# Tuning an antibody against ThiS, residue by residue

The target is the bacterial sulfur carrier protein ThiS: MSSPERITVDVNGRPVEVPPGAPVPDVLHAAGIPADRKGIAVALDGAVVPRSQWAETQVDPGAVLEVVTATQGG

The starting antibody Fv, with its heavy chain (HC) and light chain (LC) each numbered sequentially: VH: EVQLVESGGGLVQPGRSLRLSCAASGFILSGSVMHWVRQAPGKGLEWVSGIVVRFSLTDYADSVKGRFTISRDNAKNSLYLQMNSLRAEDTALYYCAKQTEGPDPDDVFLEYWGQGTLVTVSS VL: DIQMTQSPSSLSASVGDRVTITCRASQSFYDDVNWFQHKPGKAPKLLIYGTSNLQSGVPSRFSGSGSGTDFTLTISSLQPEDFATYYCQQEEDLLHYTFGQGTKLEIK

All structures and binding outcomes here were computed by a model, and none was measured.

## Round 1: LC Leu95→Phe

LC Leu95→Phe came out ahead in the prediction and became the current lead. Like the leucine, this CDR-L3 phenylalanine rested against target Ala41 and Val48, and its broader face may have covered that nonpolar patch more fully. Nearby, LC His96 gained contact with target Pro50, while LC Glu92 stopped packing against target Ser52.

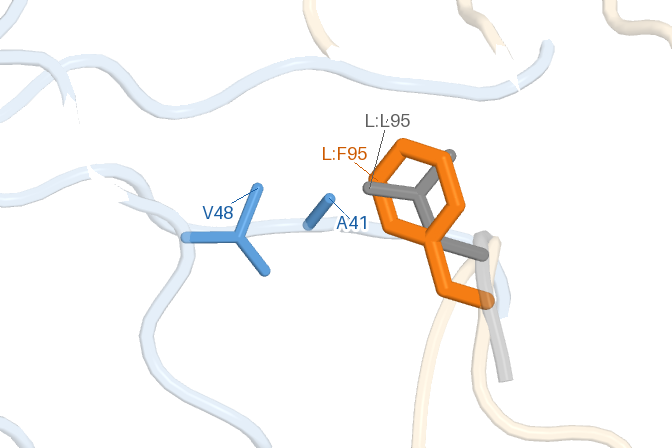
LC Leu95→Phe beside target Ala41 and Val48, with the old side chain gray, the new one orange and target residues blue. Throughout, dashed lines are the polar contacts of just the one model drawn; the text follows the consensus of the predictions, so the two can differ.

## Round 2: HC Asp106→Gln

The prediction put HC Asp106→Gln ahead, and the change was kept. In CDR-H3, the aspartate had formed a salt bridge with target Arg37 and leaned on Lys38. Glutamine gave up the bridge, stayed against Lys38 and added a hydrogen bond to its backbone. A longer, neutral side chain able to donate a hydrogen bond apparently suited this loop better than another negative charge.

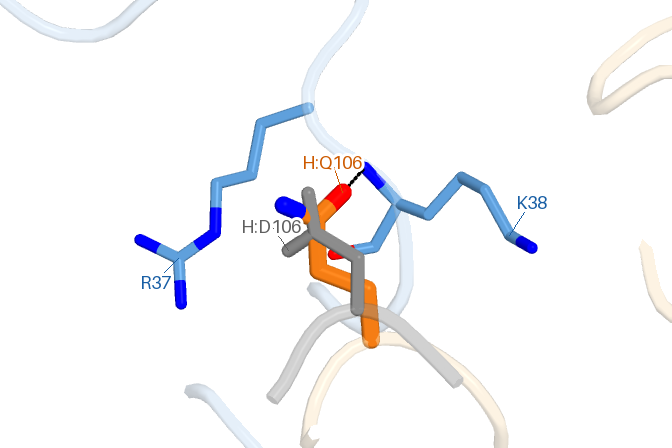
HC Asp106→Gln next to target Arg37 and Lys38.

## Round 3: LC Tyr30→Asn

LC Tyr30→Asn finished about level in the prediction, so the current lead stood. The CDR-L1 tyrosine had lain against target Lys38 and Arg51, hydrogen bonding to the latter. Asparagine only grazed Lys38, and HC Asp107 lost its salt bridge to that lysine. The contacts do not explain why these losses cost so little.

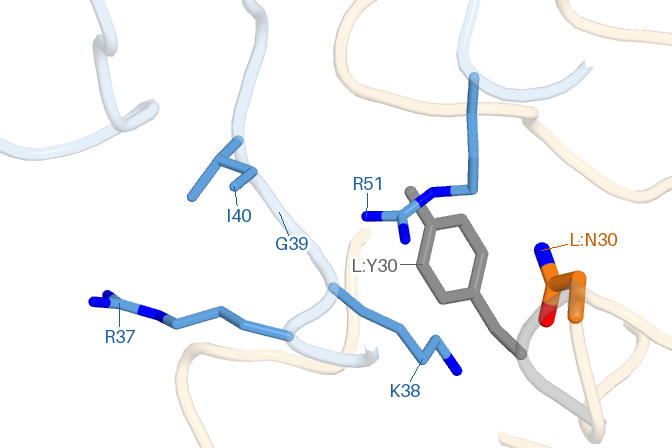
LC Tyr30→Asn with target Arg37, Lys38 and Arg51 among the nearby residues.

## Round 4: HC Leu57→Lys

HC Leu57→Lys fell far behind in the prediction and was dropped. The leucine, in CDR-H2, had sat against target Ala43 and Val48, whereas the lysine variant could not be placed reliably on ThiS. Bringing a charge onto that nonpolar surface was probably costly.

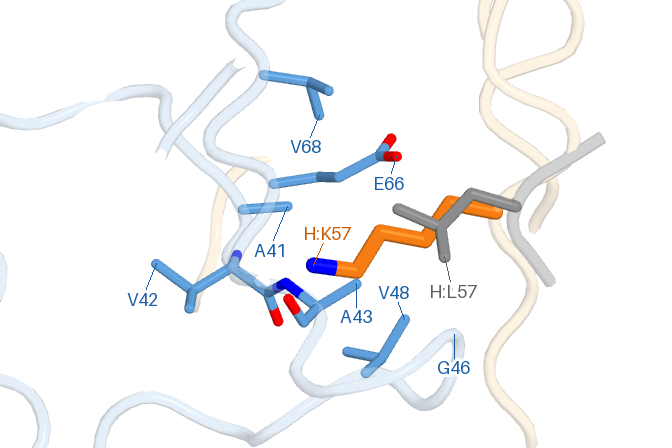
HC Leu57→Lys laid onto the earlier design's pose, near target Ala43 and Val48.

## Round 5: HC Arg54→Tyr

With HC Arg54→Tyr, the design came out behind in the prediction. The CDR-H2 arginine had reached Gln72 in the target's tail, but tyrosine made no consistent contact with ThiS. A long, flexible side chain may follow that tail more easily than a rigid ring. Arginine stayed.

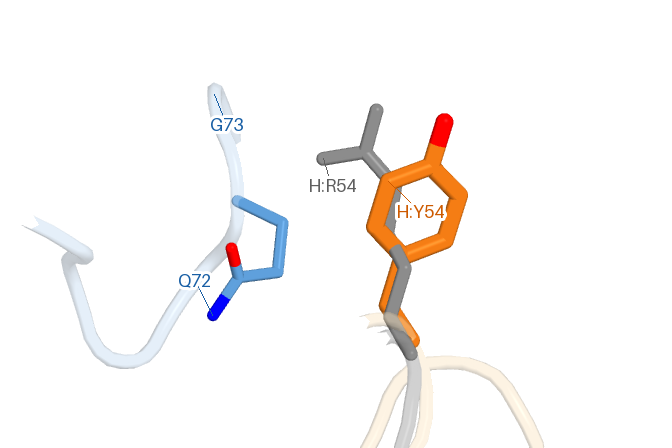
HC Arg54→Tyr near target Gln72 and Gly73.

## Round 6: HC Thr58→Leu / HC Glu101→Tyr

Together, HC Thr58→Leu / HC Glu101→Tyr landed far behind in the prediction, and neither was kept. HC position 58 only brushed target Val48 with either residue. In CDR-H3, tyrosine settled against target Ala70, where glutamate had lightly touched Ala70 and Thr71, and LC Leu94 lost contact with target Thr69. The ring may have disturbed the fit along this loop, but the blame cannot be assigned to either change alone.

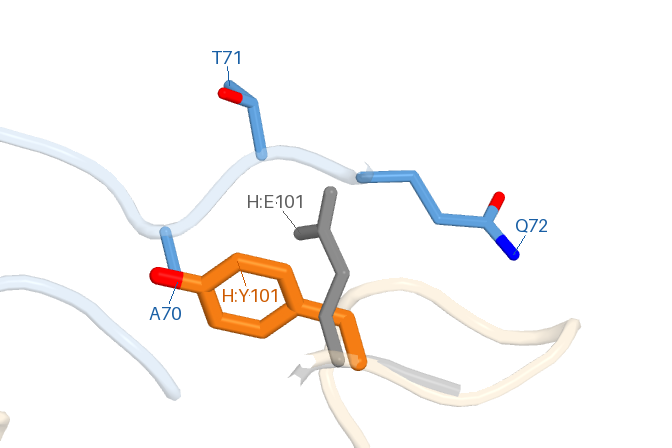
HC Glu101→Tyr beside target Ala70, Thr71 and Gln72.

## Round 7: LC Leu94→Phe

LC Leu94→Phe came out far behind in the prediction and was discarded. Both residues, in CDR-L3, touched the same target segments, Gly39 to Ala41 and Val68 to Ala70. The differences lay elsewhere: HC Asp59 lost target Val48 and LC His96 lost Pro50, while HC Pro105 gained Thr71, LC Tyr30 gained Arg37 and LC Glu92 hydrogen bonded to the Arg51 backbone. This reshuffling suggests that the ring was too bulky for leucine's niche and shifted the antibody.

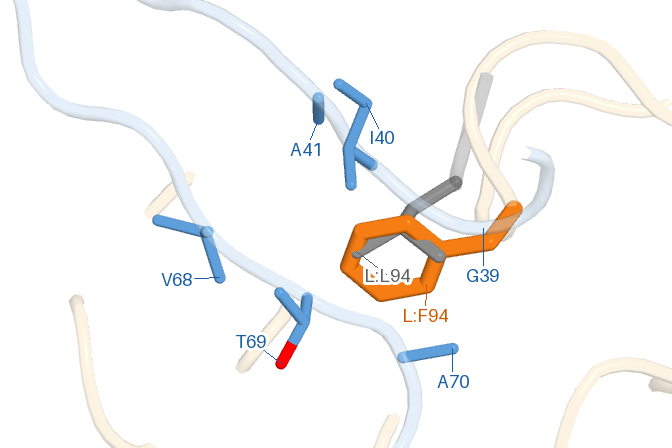
LC Leu94→Phe between target Gly39 to Ala41 and Val68 to Ala70.

## Round 8: HC Leu57→His

The prediction placed HC Leu57→His far behind the current lead. Leucine's contacts with target Ala43 and Val48 gave way to a complex with no dependable arrangement. Histidine is mostly uncharged but still polar, so this result and the lysine one together suggested a need for a nonpolar side chain. Leucine was retained.

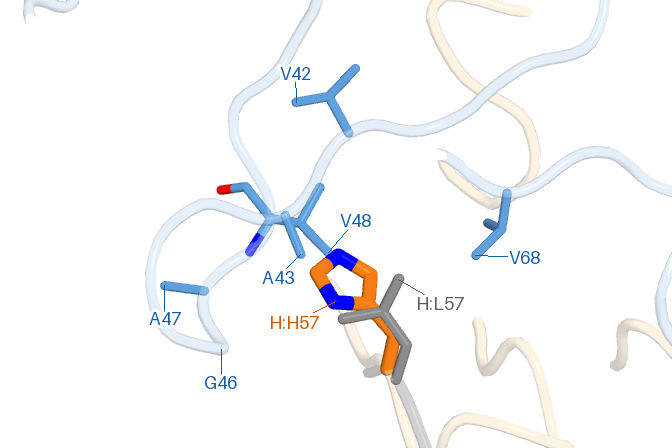
HC Leu57→His laid onto the earlier design's pose, near target Ala43, Val48 and Val68.

## Round 9: HC Pro105→Tyr

HC Pro105→Tyr trailed in the prediction and was set aside. The CDR-H3 proline had made no lasting contact with ThiS, and tyrosine merely skimmed target Arg37 and Lys38. LC Glu92 gained a hydrogen bond to the target's Arg51 backbone, but HC Gln106 lost both its packing and its hydrogen bond with target Lys38. Proline may have helped by holding the loop in a shape that positioned its neighbor.

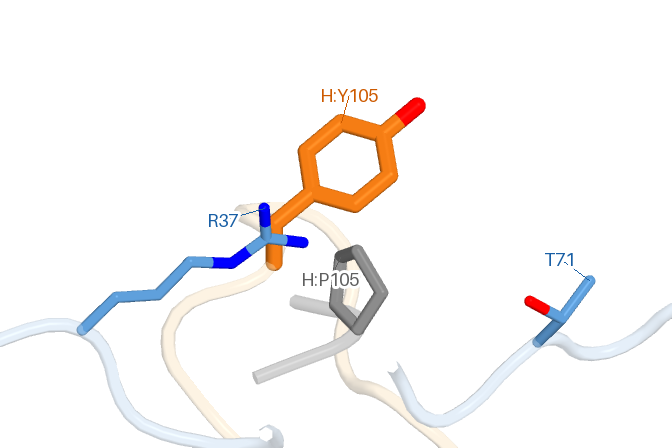
HC Pro105→Tyr near target Arg37 and Thr71.

## Round 10: HC Leu57→Val

HC Leu57→Val ended up far behind in the prediction, and leucine again stayed. The variant had no trustworthy placement on the target. Being nonpolar was evidently not enough: valine is shorter and branches near the backbone, so it may have been unable to reach target Ala43 and Val48 as leucine did.

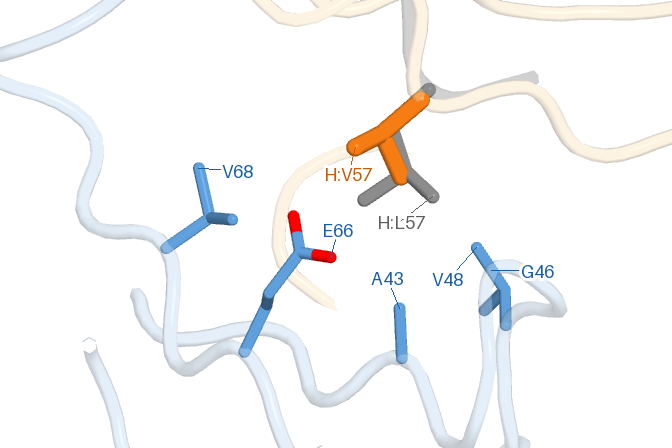
HC Leu57→Val near target Ala43, Val48 and Val68.

## Round 11: LC Tyr30→Asp

Changing LC Tyr30→Asp left the design far behind in the prediction, so it was not adopted. Tyrosine's contacts with target Lys38 and Arg51 disappeared, aspartate found no stable replacement, and LC Leu94 lost target Val68. Since the similarly sized asparagine had been tolerated, the charge was the likelier problem. Despite the basic target residues nearby, another acid may have been unwelcome close to LC Asp31 and Asp32.

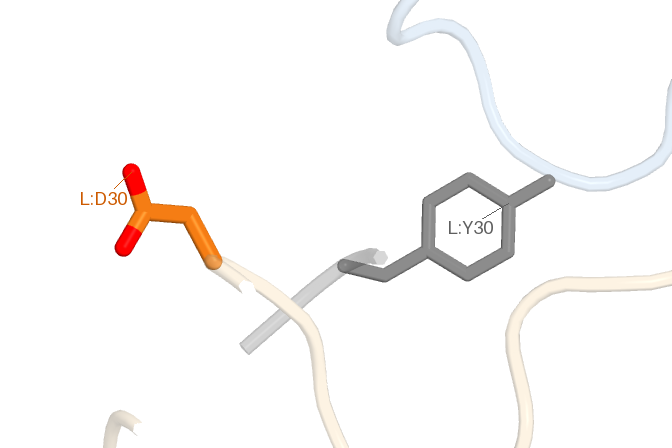
LC Tyr30→Asp with the old binder laid onto the new pose, where no target residue is close enough to be drawn.

## Round 12: LC Leu94→Tyr / LC Phe95→Trp

The pair LC Leu94→Tyr / LC Phe95→Trp came out far behind in the prediction and was rejected. The original residues had covered the target around Ala41, Val48 and Ala70, but with both enlarged, no convincing complex emerged. Crowding at LC position 94 would agree with round 7, although tryptophan's share could not be separated.

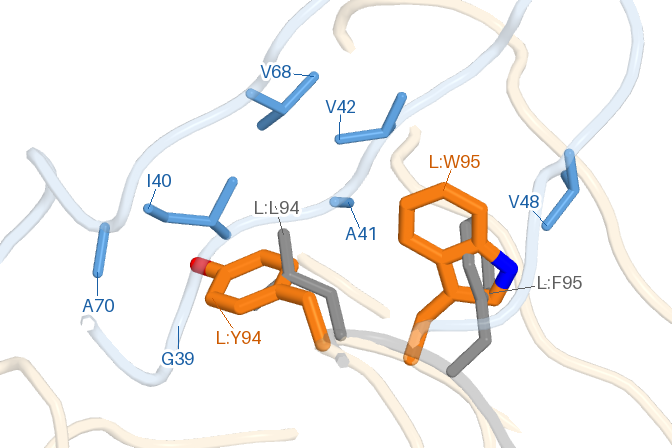
LC Leu94→Tyr / LC Phe95→Trp near target Gly39, Ala41, Val48 and Ala70.

## Round 13: HC Gln99→Val

HC Gln99→Val moved ahead in the prediction and became the current lead. At the base of CDR-H3, both residues made only glancing contact with target Ala70. However, HC Glu101 gained a hydrogen bond to target Thr71, and HC Val108 came to rest against target Gly39. The benefit was probably indirect, with the compact valine helping the loop settle onto ThiS.

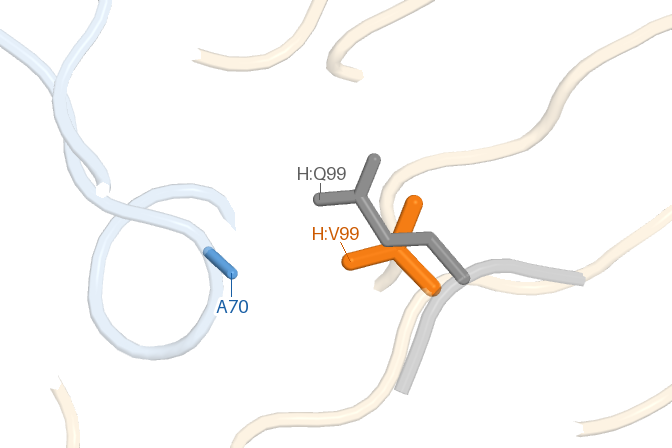
HC Gln99→Val near target Ala70.

## Round 14: HC Phe55→Ala / HC Thr58→Ser

HC Phe55→Ala / HC Thr58→Ser came out ahead in the prediction, and both were carried forward. The CDR-H2 phenylalanine had lain against target Val68 and Gly73, while alanine just grazed Glu66 and Val68. Serine, like threonine, lightly touched target Val48. The contacts offer no explanation for the gain, and neither change was tested alone.

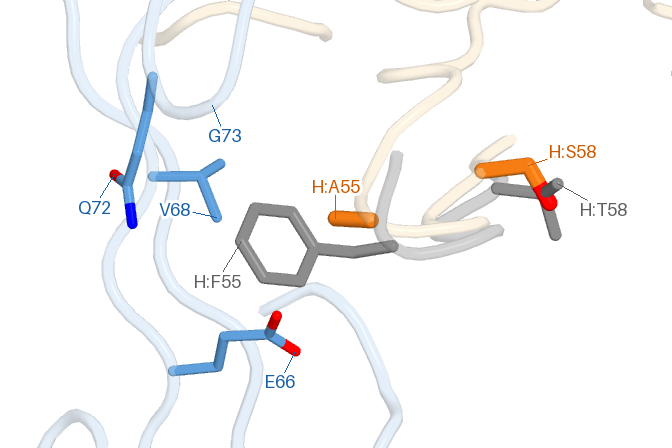
HC Phe55→Ala / HC Thr58→Ser with target Glu66, Val68, Gln72 and Gly73.

## Round 15: HC Ala55→Phe / LC Tyr30→Asn / LC Phe95→Leu

In the prediction, HC Ala55→Phe / LC Tyr30→Asn / LC Phe95→Leu pulled ahead and became the current lead. The restored HC Phe55 pressed against target Val68, and the restored LC Leu95 kept the contacts with target Ala41 and Val48. LC Asn30 gave up tyrosine's hold on target Arg51, but stayed against Lys38 and hydrogen bonded to the Asp36 backbone.

Around them, LC Asp32, Glu92 and Asp93 gained packing with target Lys38, Ser52 and Arg51 respectively, while LC Leu94 lost Val68. No single change can take the credit. Asparagine alone had come out level in round 3, and phenylalanine at LC 95 had helped in round 1, so their value probably depended on the surrounding residues.

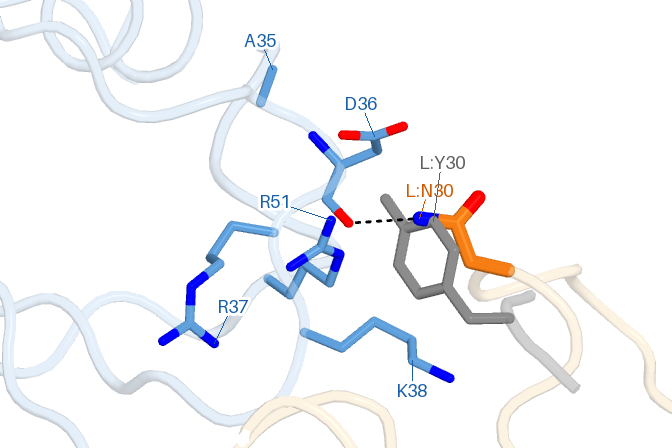
LC Tyr30→Asn near target Asp36, Arg37, Lys38 and Arg51.

## Round 16: HC Asp59→Gly

HC Asp59→Gly ran roughly even with the current lead in the prediction and was not taken up. The CDR-H2 aspartate had touched target Val48, a contact that glycine did not maintain. An acid against a nonpolar side chain may have contributed little to begin with.

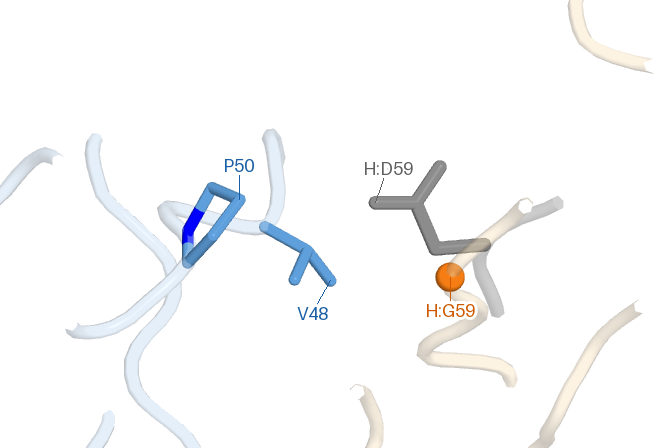
HC Asp59→Gly near target Val48 and Pro50.

## Round 17: HC Asp59→Ser / LC Leu94→Ala / LC Leu95→Ile

The combination HC Asp59→Ser / LC Leu94→Ala / LC Leu95→Ile dropped far behind in the prediction and was abandoned. Serine lost target Val48, while isoleucine kept Ala41 and Val48. Alanine stayed against target Gly39 and Ile40, retaining the backbone hydrogen bond to Ile40, but no longer reached Ala41, Thr69 or Ala70. HC Leu57, Glu101 and Gln106 also lost packing with target Val68, Ala70 and Lys38 respectively. An underfilled niche at LC 94 was a plausible cause, though it was not isolated.

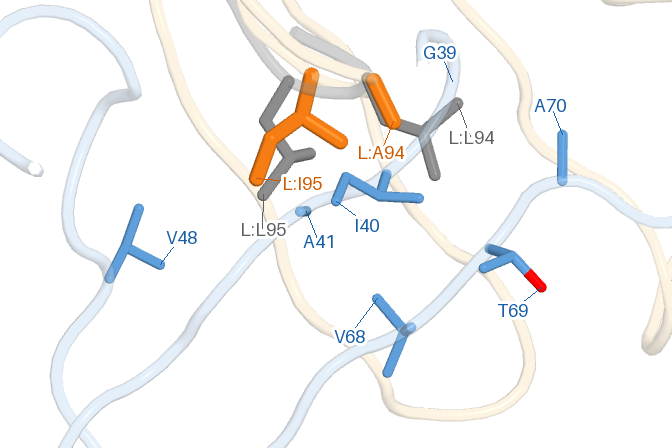
LC Leu94→Ala / LC Leu95→Ile beside target Gly39 to Ala41, Val48 and Val68 to Ala70.

## Round 18: HC Leu57→Phe

The prediction had HC Leu57→Phe about level, and leucine remained. Phenylalanine kept target Ala43 and Val48 and traded Val68 for Glu66, while HC Val33 lost target Ala70. Unlike lysine, histidine or valine, it was both nonpolar and large, which seemed to be what this patch required.

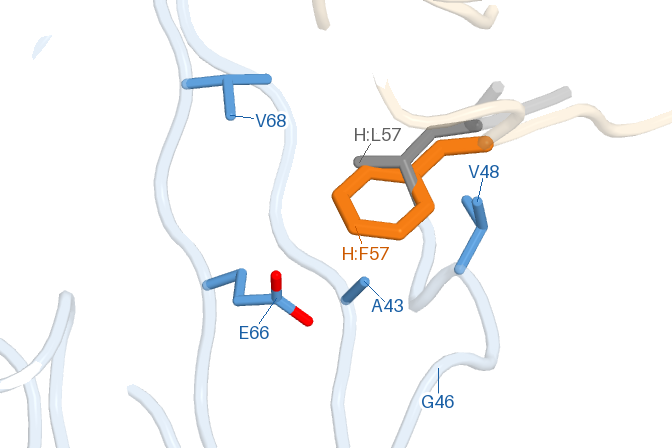
HC Leu57→Phe beside target Ala43, Val48, Glu66 and Val68.

## The final design

The best design overall came from round 15. It carried HC Thr58→Ser / HC Gln99→Val / HC Asp106→Gln / LC Tyr30→Asn, and came out far ahead of the start in the prediction, with a confidently modelled interface.

Its sequence: VH: EVQLVESGGGLVQPGRSLRLSCAASGFILSGSVMHWVRQAPGKGLEWVSGIVVRFSLSDYADSVKGRFTISRDNAKNSLYLQMNSLRAEDTALYYCAKVTEGPDPQDVFLEYWGQGTLVTVSS VL: DIQMTQSPSSLSASVGDRVTITCRASQSFNDDVNWFQHKPGKAPKLLIYGTSNLQSGVPSRFSGSGSGTDFTLTISSLQPEDFATYYCQQEEDLLHYTFGQGTKLEIK

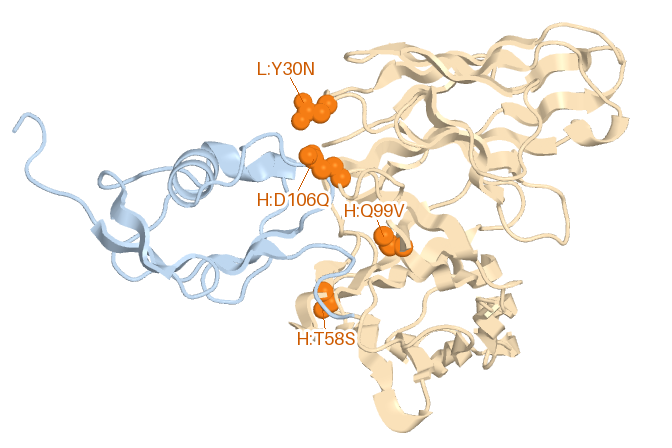
The final complex, with ThiS pale blue, the antibody pale orange and side chains that differ from the start as orange spheres.

## What ThiS wants from a binder

The predictions favored well-fitted nonpolar side chains over target Ala41, Ala43, Val48 and Val68. HC 57 needed a large hydrophobic residue, leucine or phenylalanine, and LC 95 accepted either, depending on context. LC 94 did best as leucine, lodged between the target's Gly39 and Ala70 segments with a backbone hydrogen bond to Ile40.

Around the target's Asp36 to Lys38 loop, the favored design used neutral amides, HC Gln106 and LC Asn30, to hydrogen bond to the backbone, while HC Asp107 supplied a salt bridge to Lys38. LC Glu92 and Asp93 held the target helix at Arg51 and Ser52, though neither was varied. Within CDR-H3, the predictions preferred Val99 and Pro105, probably for loop shape.

The changes to avoid, by these predictions, were polar or short residues at HC 57, an aromatic ring at LC 94 and probably a much smaller residue there too, aspartate at LC 30, and tyrosine at HC 54 or HC 105.